# Designing a minibinder against an XRE family transcriptional regulator

The target is an XRE family transcriptional regulator from Lacticaseibacillus, and the sequence shown may be only one of its domains.

Target sequence: MIDAAPKMILLRGLQMDNYDKARKVLQSMALSKIAQETGISIGQIWHYRDRYEGIQKAPPAYVERIASLYRKKRV

Starting binder, 70 residues: MSYREFLERVQRAVDRGDLEEVRRLAEEAVREDGSDDTTDFELLIIEAYSQGDVEKMRRVVEYFLRRVSQ

Predicted structure:
């Protein structure tokens, strides 16, 4: 019974969820480019960036679309 | 003129209710500086202008002023 709990905690700590990815995109990418790529209005994208908890209230599909723009930098 | 001084000029125009000047200043800034930040500012201002939302326009200007101060 104990073995399952440590694995879930470890996996949780090592992986970014879509909300974490979306927050990184919101802080690093131009608002206008996010709006263009996702089809979400720039005013809504701005609201999600301006308030940390703004993205928590976004439709899950919007979160996924924004998160899909996240890219780890390659060497 | 510094970007902070430009935004303060825009803020004064919002406070006077001179919304046409706000729109004109935003368009002029993009023509002189096509950066992502200037483009984002203009697009947000134009959206607020089209919605007739003066308070949104003021909040947009305050947002960009805060970012310059950091």
């Amino acid at each position: 019974m104990i073995d399952a709990a440590p694995k879930m905690i470890l996996l949780r700590g090592l992986q970014m969820d879509n909300y974490d990815k979306a927050r990184k995109v919101l802080q690093s990418m131009a608002l206008s480019k996010i709006a263009q790529e996702t089809g979400i209005s720039i005013g809504q994208i701005w609201h999600y960036r301006d308030r940390y908890e703004g993205i928590q209230k976004a439709p899950p599909a919007y979160v996924e679309r924004i998160a899909s723009l996240y890219r780890k930098k390659r060497v | 003129m510094s970007y902070r001084e430009f935004l303060e000029r825009v803020q004064r125009a919002v406070d006077r209710g001179d919304l046409e000047e706000v729109r004109r200043l935003a368009e002029e800034a993009v023509r002189e500086d096509g950066s992502d930040d200037t483009t984002d500012f203009e697009l947000l201002i134009i959206e607020a202008y089209s919605q007739g939302d003066v308070e949104k326009m003021r909040r947009v200007v305050e947002y960009f002023l805060r970012r310059v101060s950091q």

Every structure and every outcome below is computed, with binding judged from modelled complexes; nothing here has been measured in a laboratory.

## Trial 1: D40L + L43Y + E47Q

All three positions lie on the binder's helix 3. In the starting design, the first reference, D40 packs against the target's A30 and L31 and hydrogen-bonds to the S32 side chain and to the backbone of L31 and S32. L43 rests on the target's I42, and E47 hydrogen-bonds to the backbone of G43.

Against the target, D40L + L43Y + E47Q makes for a much worse binder, by prediction. The model no longer settles on a trustworthy placement, so new contacts can't be read. Leucine cannot make the hydrogen bonds of D40's side chain, which probably contributes, but the three effects can't be separated. The starting design remains the reference.

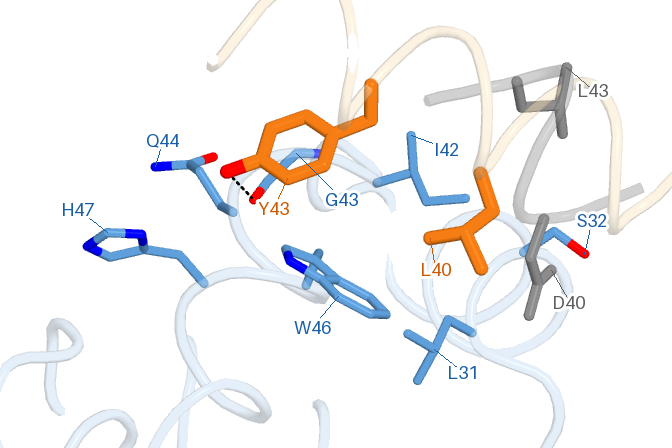
D40L and L43Y on the binder, with old side chains in gray, new ones in orange and target residues including L31, S32, I42 and W46 in blue. Throughout, dashed lines are the polar contacts of just the one model drawn; the text counts only contacts that most of the models share.

## Trial 2: M1P + V60A

M1 sits in the loop at the start of the chain and has no steady contact with the target. V60, on helix 4, packs against the target's W46.

For M1P + V60A, predicted binding to the target is higher. P1 still has no steady contact, and A60 still packs on W46. The smaller alanine may simply suit the space beside that large aromatic ring, though the contacts alone don't explain the gain. Both substitutions carry forward into the new reference.

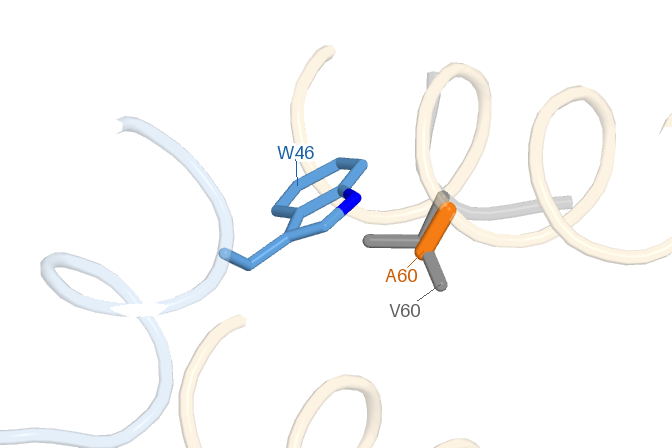
V60A beside the target's W46.

## Trial 3: Y63I + R66K

Both residues are on helix 4. In the current reference, Y63 packs on the target's W46 and D50 and hydrogen-bonds to R49, while R66 forms a salt bridge with D50.

Following Y63I + R66K, the target is predicted to be bound far worse than by the running best. No dependable arrangement emerges from the model. Isoleucine is greasy but has neither an aromatic ring nor a polar group, so it likely can't replace tyrosine here. Lysine keeps the positive charge of R66, and its share of the loss is unknown. The reference stands.

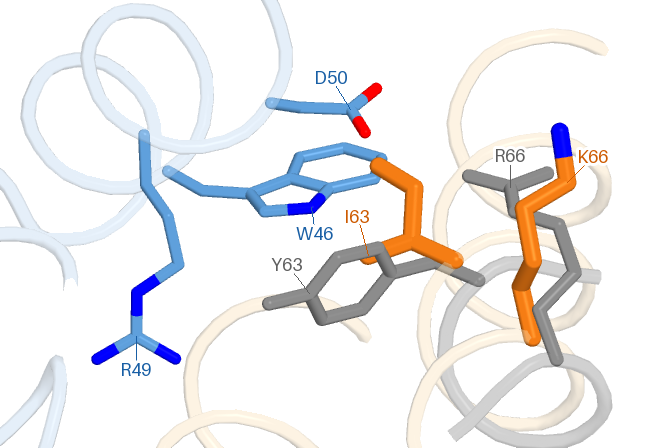
Y63I and R66K laid onto the earlier design's pose, with the target's W46, R49 and D50.

## Trial 4: L43G + V61A

L43, on helix 3, packs on the target's I42. V61, on helix 4, has no steady contact with the target.

Note: L43G + V61A is expected to weaken the complex with the target. G43 retains only slight contact with I42, as would be expected of a residue with no side chain to offer. Elsewhere, Y63 now packs on the target's L31, but the salt bridge between R66 and the target's D50 disappears. Which substitution is responsible remains open, and neither is kept.

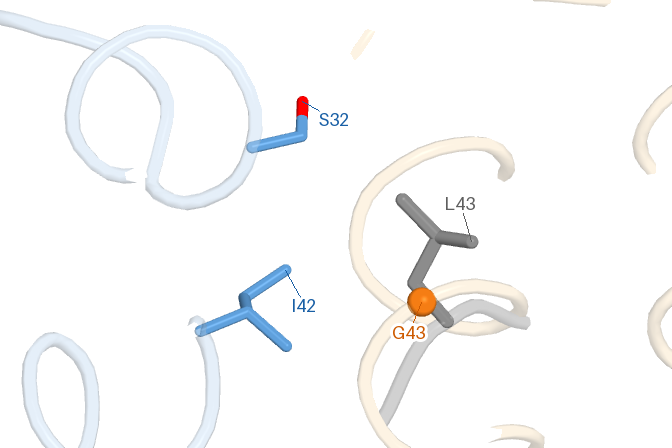
L43G near the target's S32 and I42.

## Trial 5: V30G + L43G + V61A

This set repeats the previous pair and adds V30G on helix 2. Neither V30 nor V61 steadily contacts the target; L43 packs on its I42.

Against the target, V30G + L43G + V61A makes for a worse binder in the predictions. G43 again has only a slight touch on I42. E47 now packs on that same isoleucine, while R66 again loses its salt bridge with D50. The loss of that charge pairing may matter, but the trial doesn't isolate it. The reference is unchanged.

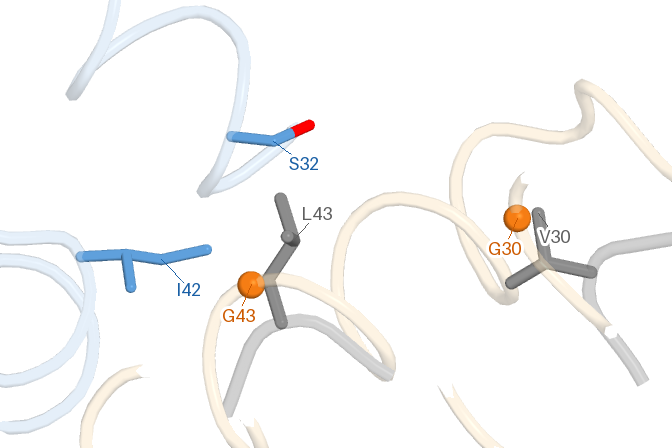
L43G and V30G, with the target's S32 and I42.

## Trial 6: E47Q + A60M

E47, on helix 3, hydrogen-bonds to the backbone of the target's G43. A60, on helix 4, packs on W46.

For E47Q + A60M, predicted binding to the target is far lower. The modelled interface is too uncertain to describe. Glutamine is similar in size to glutamate but lacks its negative charge, and methionine is much bulkier than alanine; either change could be at fault. Neither is carried forward.

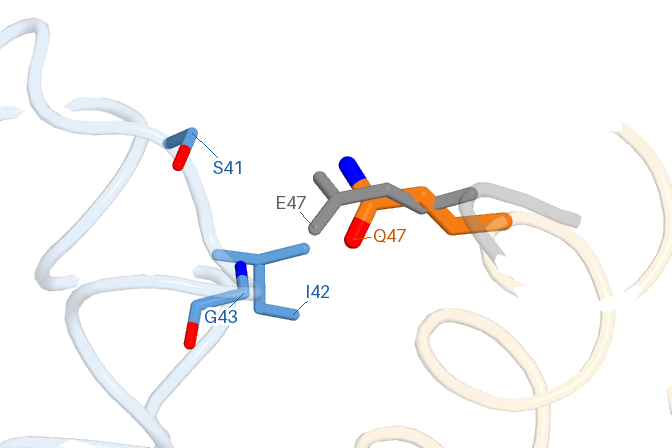
E47Q, with the target's S41, I42 and G43.

## Trial 7: G52N + K56M

G52 sits in the loop before helix 4, without a steady target contact. K56, on helix 4, only grazes the target's G43 and W46.

Following G52N + K56M, the target is predicted to be bound worse than by the running best. The contacts at both positions look the same as before, so they don't explain the drop. The reference stays in place.

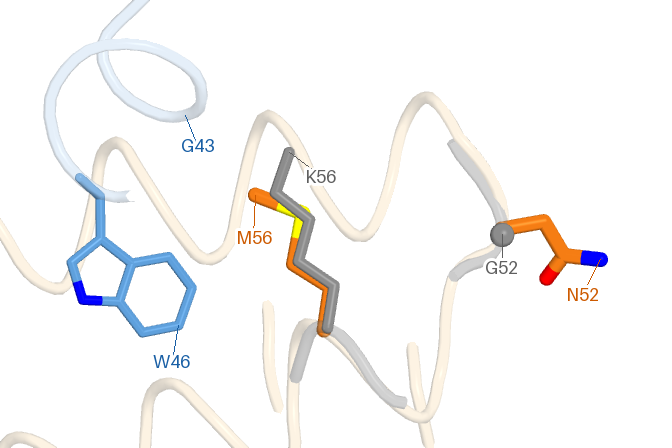
K56M and G52N, with the target's G43 and W46.

## Trial 8: L44S + R66H

L44, on helix 3, packs on the target's I42 and W46. R66, on helix 4, forms a salt bridge with D50.

Note: L44S + R66H is expected to weaken the complex with the target severely. The model loses its clear picture of the interface. Serine is small and polar, so it probably can't supply the greasy surface that leucine offers to I42 and W46. The histidine's contribution can't be told apart, and the reference is retained.

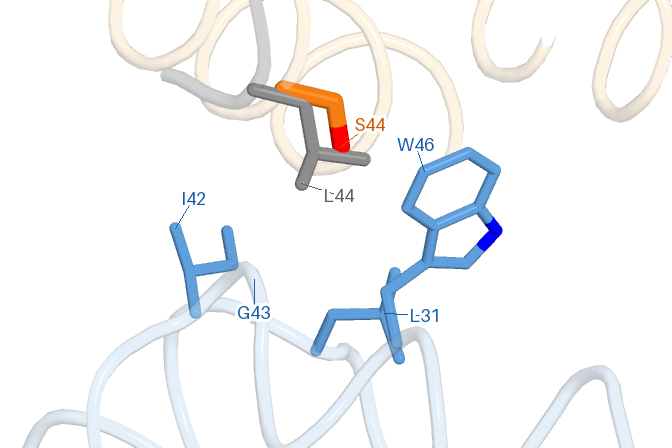
L44S laid onto the earlier design's pose, with the target's L31, I42, G43 and W46.

## Trial 9: K56L + R59Y + Y63D

All three are on helix 4. K56 has slight contact with the target's G43 and W46. R59 packs on W46 but lies close to R51, a like charge. Y63 packs on W46 and D50 and hydrogen-bonds to R49.

Against the target, K56L + R59Y + Y63D makes for a far worse binder, according to the predictions. The resulting pose can't be trusted in detail. One plausible factor is that Y63D removes an aromatic ring and places a negative charge near the target's D50. The other two substitutions remain unresolved, and none is kept.

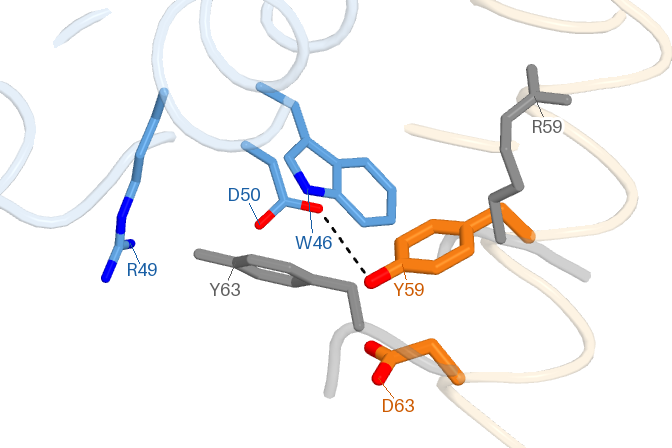
R59Y and Y63D, with the target's W46, R49 and D50.

## Trial 10: K56L + R59E

K56 brushes the target's G43 and W46, while R59 packs on W46 and sits near the like-charged R51. Both are on the binder's helix 4.

For K56L + R59E, predicted binding to the target is much lower. The interface can't be modelled with confidence. Opposite charges attract, so glutamate near R51 might have seemed favorable; the contacts offer no clear explanation for this result. The reference carries on unaltered.

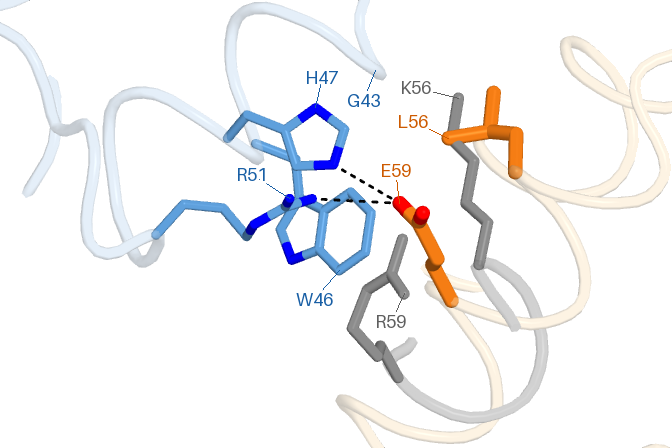
R59E and K56L, with the target's G43, W46, H47 and R51.

## Trial 11: T39I + K56M

T39, on helix 3, makes slight contact with the target's S32. K56, on helix 4, does the same with G43 and W46.

Following T39I + K56M, the target is predicted to be bound about as well as by the running best. Both new side chains keep the same light contacts, which fits the steady result. Neither substitution enters the reference.

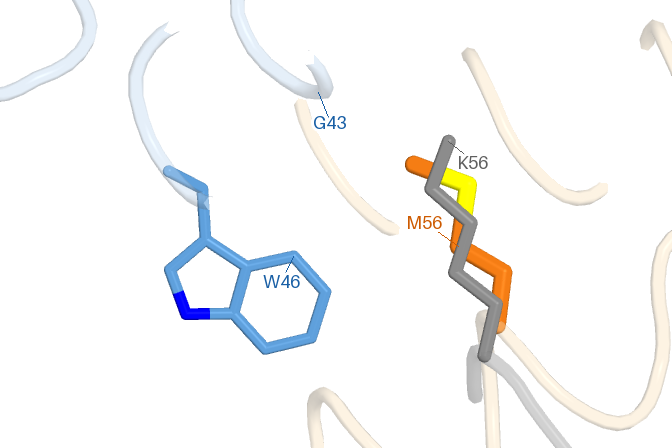
K56M beside the target's G43 and W46.

## Trial 12: Y3F + T39I + L43G

Y3, on helix 1, has no steady target contact. On helix 3, T39 lightly touches the target's S32, and L43 packs on I42.

Note: Y3F + T39I + L43G is expected to strengthen the complex with the target. F3 remains away from the target, I39 keeps its light contact with S32, and G43 only just reaches I42. E47 now packs on I42, while R59 no longer packs on W46. E47 may partly make up for the missing leucine, but this also happened in trial 5, where predicted binding fell, so it can't be the whole explanation. All three substitutions join M1P and V60A in the new reference.

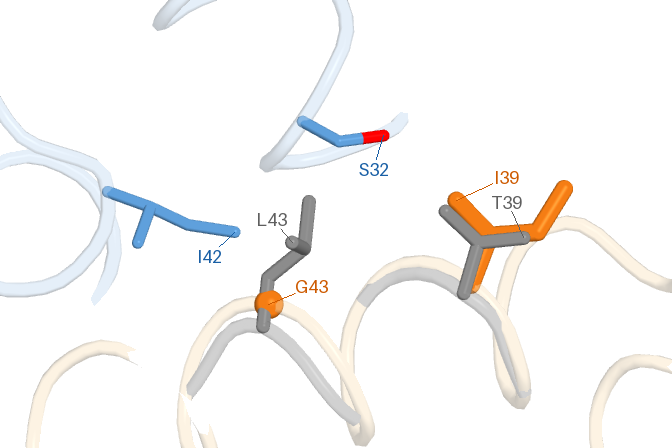
L43G and T39I, with the target's S32 and I42.

## Trial 13: D40W + L44Y + E47D

These positions line helix 3. D40 packs on the target's A30 and L31 and hydrogen-bonds to the S32 side chain and the backbone of L31 and S32. L44 packs on I42 and W46. E47 packs on I42 and hydrogen-bonds to the backbone of G43.

Against the target, D40W + L44Y + E47D makes for a far worse binder, as modelled. No reliable set of contacts survives. Tryptophan is much larger than aspartate and lacks its charge, a likely problem at position 40, but the three changes can't be ranked. The reference holds.

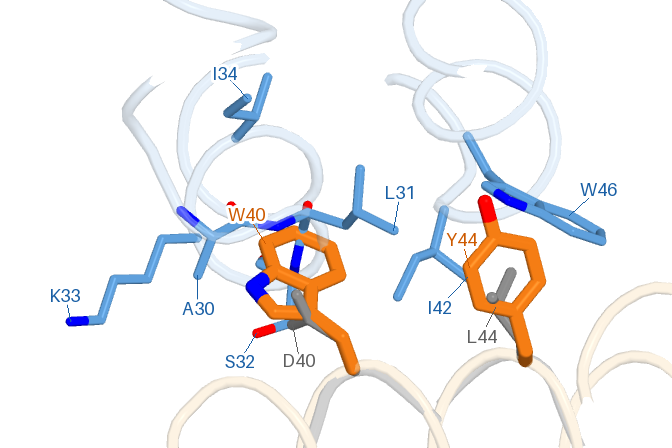
D40W and L44Y laid onto the earlier design's pose, with target residues including A30, L31, S32, I42 and W46.

## Trial 14: E42M + G43L + S69D

E42, on helix 3, and S69, near the end of helix 4, have no steady target contact. G43, on helix 3, lightly touches the target's I42.

For E42M + G43L + S69D, predicted binding to the target is steady. L43 packs on I42 again, while E47 stops doing so. One greasy contact seems to be traded for another, which may be why little changes overall. The reference keeps G43.

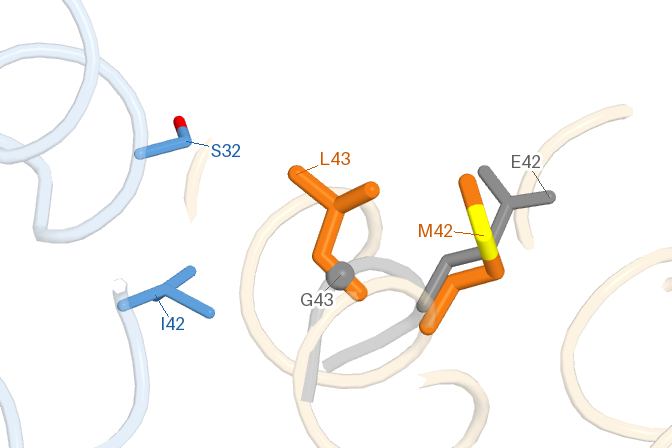
G43L and E42M, with the target's S32 and I42.

## Trial 15: F6Y + D15E + K56M

F6 and D15 are on helix 1, without steady target contacts. K56, on helix 4, lightly touches the target's G43 and W46.

Following F6Y + D15E + K56M, the target is predicted to be bound about as well as by the running best. M56 keeps the same light touch, and the helix 1 residues still make no steady contact. With the interface so little altered, a steady result is unsurprising. None of the three is carried forward.

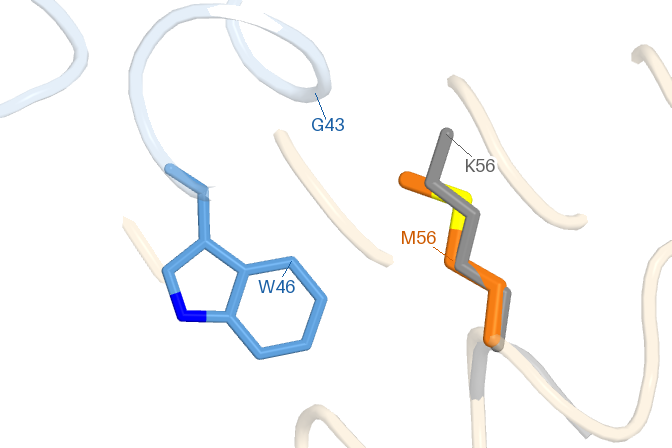
K56M, with the target's G43 and W46.

## Trial 16: V22A + G43L

V22, on helix 2, has no steady target contact, and G43, on helix 3, has slight contact with I42.

Note: V22A + G43L is expected to weaken the complex with the target. L43 packs on I42, and R59 packs on W46 again, but E47 gives up its packing on I42. Because G43L also appeared in trial 14, where binding held steady, V22A may be involved; the contacts don't settle it. The reference remains as it was.

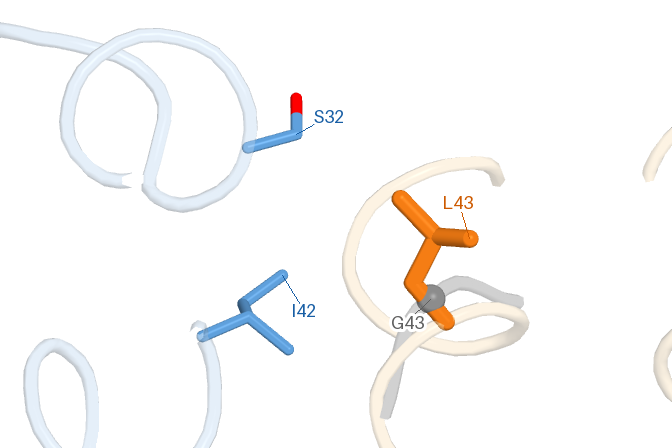
G43L, with the target's S32 and I42.

## Trial 17: D36E + Y63N

D36, on helix 3, packs on the target's A30 and forms a salt bridge with K33. Y63, on helix 4, packs on W46 and D50 and hydrogen-bonds to R49.

Against the target, D36E + Y63N makes for a much worse binder in the predictions. The model can't place the new interface confidently. Glutamate preserves the charge of D36, whereas asparagine lacks tyrosine's aromatic ring, so Y63N is the likelier culprit, though not a proven one. The reference is kept.

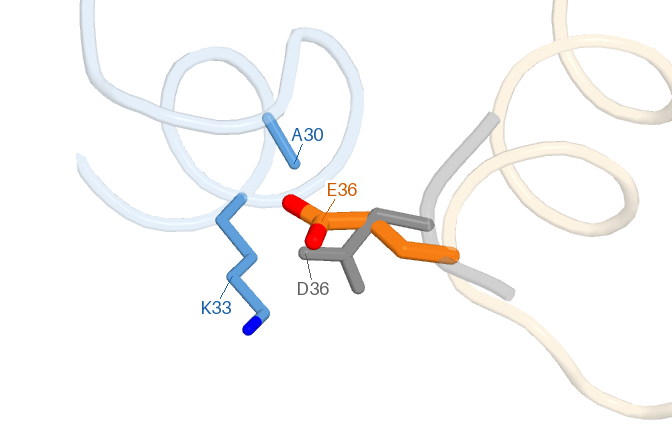
D36E laid onto the earlier design's pose, with the target's A30 and K33.

## Trial 18: E47H + Y63E

E47, on helix 3, packs on the target's I42 and hydrogen-bonds to the backbone of G43. Y63, on helix 4, packs on W46 and D50 and hydrogen-bonds to R49.

For E47H + Y63E, predicted binding to the target is far lower. The contacts can't be resolved afterward. E47H gives up a negative charge, and Y63E replaces an aromatic ring with one near the target's D50; both may hurt. Neither is adopted.

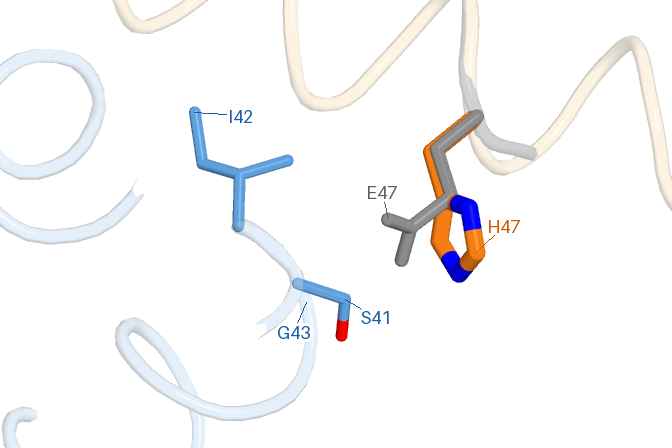
E47H laid onto the earlier design's pose, with the target's S41, I42 and G43.

## Trial 19: E47M + K56Q

E47 has the same two contacts as in the previous trial, packing on I42 and hydrogen-bonding to the backbone of G43. K56, on helix 4, grazes G43 and W46.

Following E47M + K56Q, the target is predicted to be bound far worse than by the running best. No firm pose results. Methionine could still offer greasy contact to I42, but it can't replace glutamate's hydrogen bond, a probable factor. The reference doesn't change.

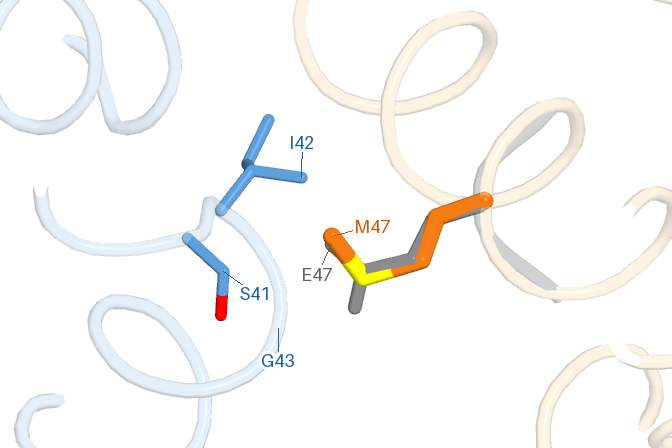
E47M laid onto the earlier design's pose, with the target's S41, I42 and G43.

## The final design

The best design overall is the reference set in trial 12, carrying M1P, Y3F, T39I, L43G and V60A. It is predicted to bind far better than the starting design, and its modelled interface is confident.

Final binder: PSFREFLERVQRAVDRGDLEEVRRLAEEAVREDGSDDTIDFEGLIIEAYSQGDVEKMRRAVEYFLRRVSQ

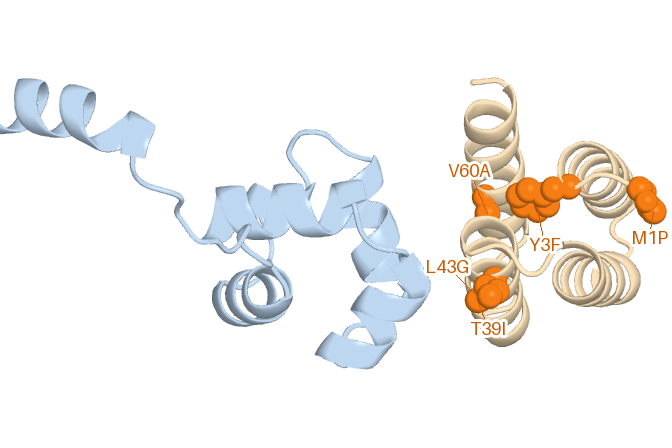
The whole final complex, with the target in pale blue, the binder in pale orange and the side chains that differ from the start as orange spheres.

## What this target wants from a binder

The predictions favor two neighboring helices sharing the work. On helix 3, keep a small acid at position 40, where D40 reaches the target's A30, L31 and S32. Both replacements tried, leucine and tryptophan, came with large predicted losses. D36 pairs with the target's K33; its only replacement, glutamate, was tested alongside a change to Y63, so how strictly aspartate is needed remains unclear.

Position 44 favors a greasy side chain against I42 and W46. Leucine serves well in the model, while serine and tyrosine both appeared in much weaker sets. Position 47 favors glutamate: glutamine, aspartate, histidine and methionine all accompanied large losses, which suggests that both its charge and its length matter. Each was tested with other substitutions, so the pattern is stronger than any single trial.

On helix 4, keep Y63, which meets W46, R49 and D50. Isoleucine, aspartate, asparagine and glutamate all lack its aromatic ring, and every set containing one fell sharply. At position 60, a small alanine against W46 is the favored choice; methionine fared badly, but only alongside E47Q. Changes at R59 and R66 also came with large losses, yet always in company, and neither residue is among the main contacts of the final design. Treat them cautiously rather than as proven requirements.

Other positions look more forgiving. Position 43 accepts glycine or leucine depending on what accompanies it, and K56M was steady in two of its three trials. Substitutions away from the interface aren't automatically harmless, since some sets weakened predicted binding without a visible change in contacts. Above all, avoid removing the acids at 40 and 47, the greasy residue at 44 or the aromatic ring at 63.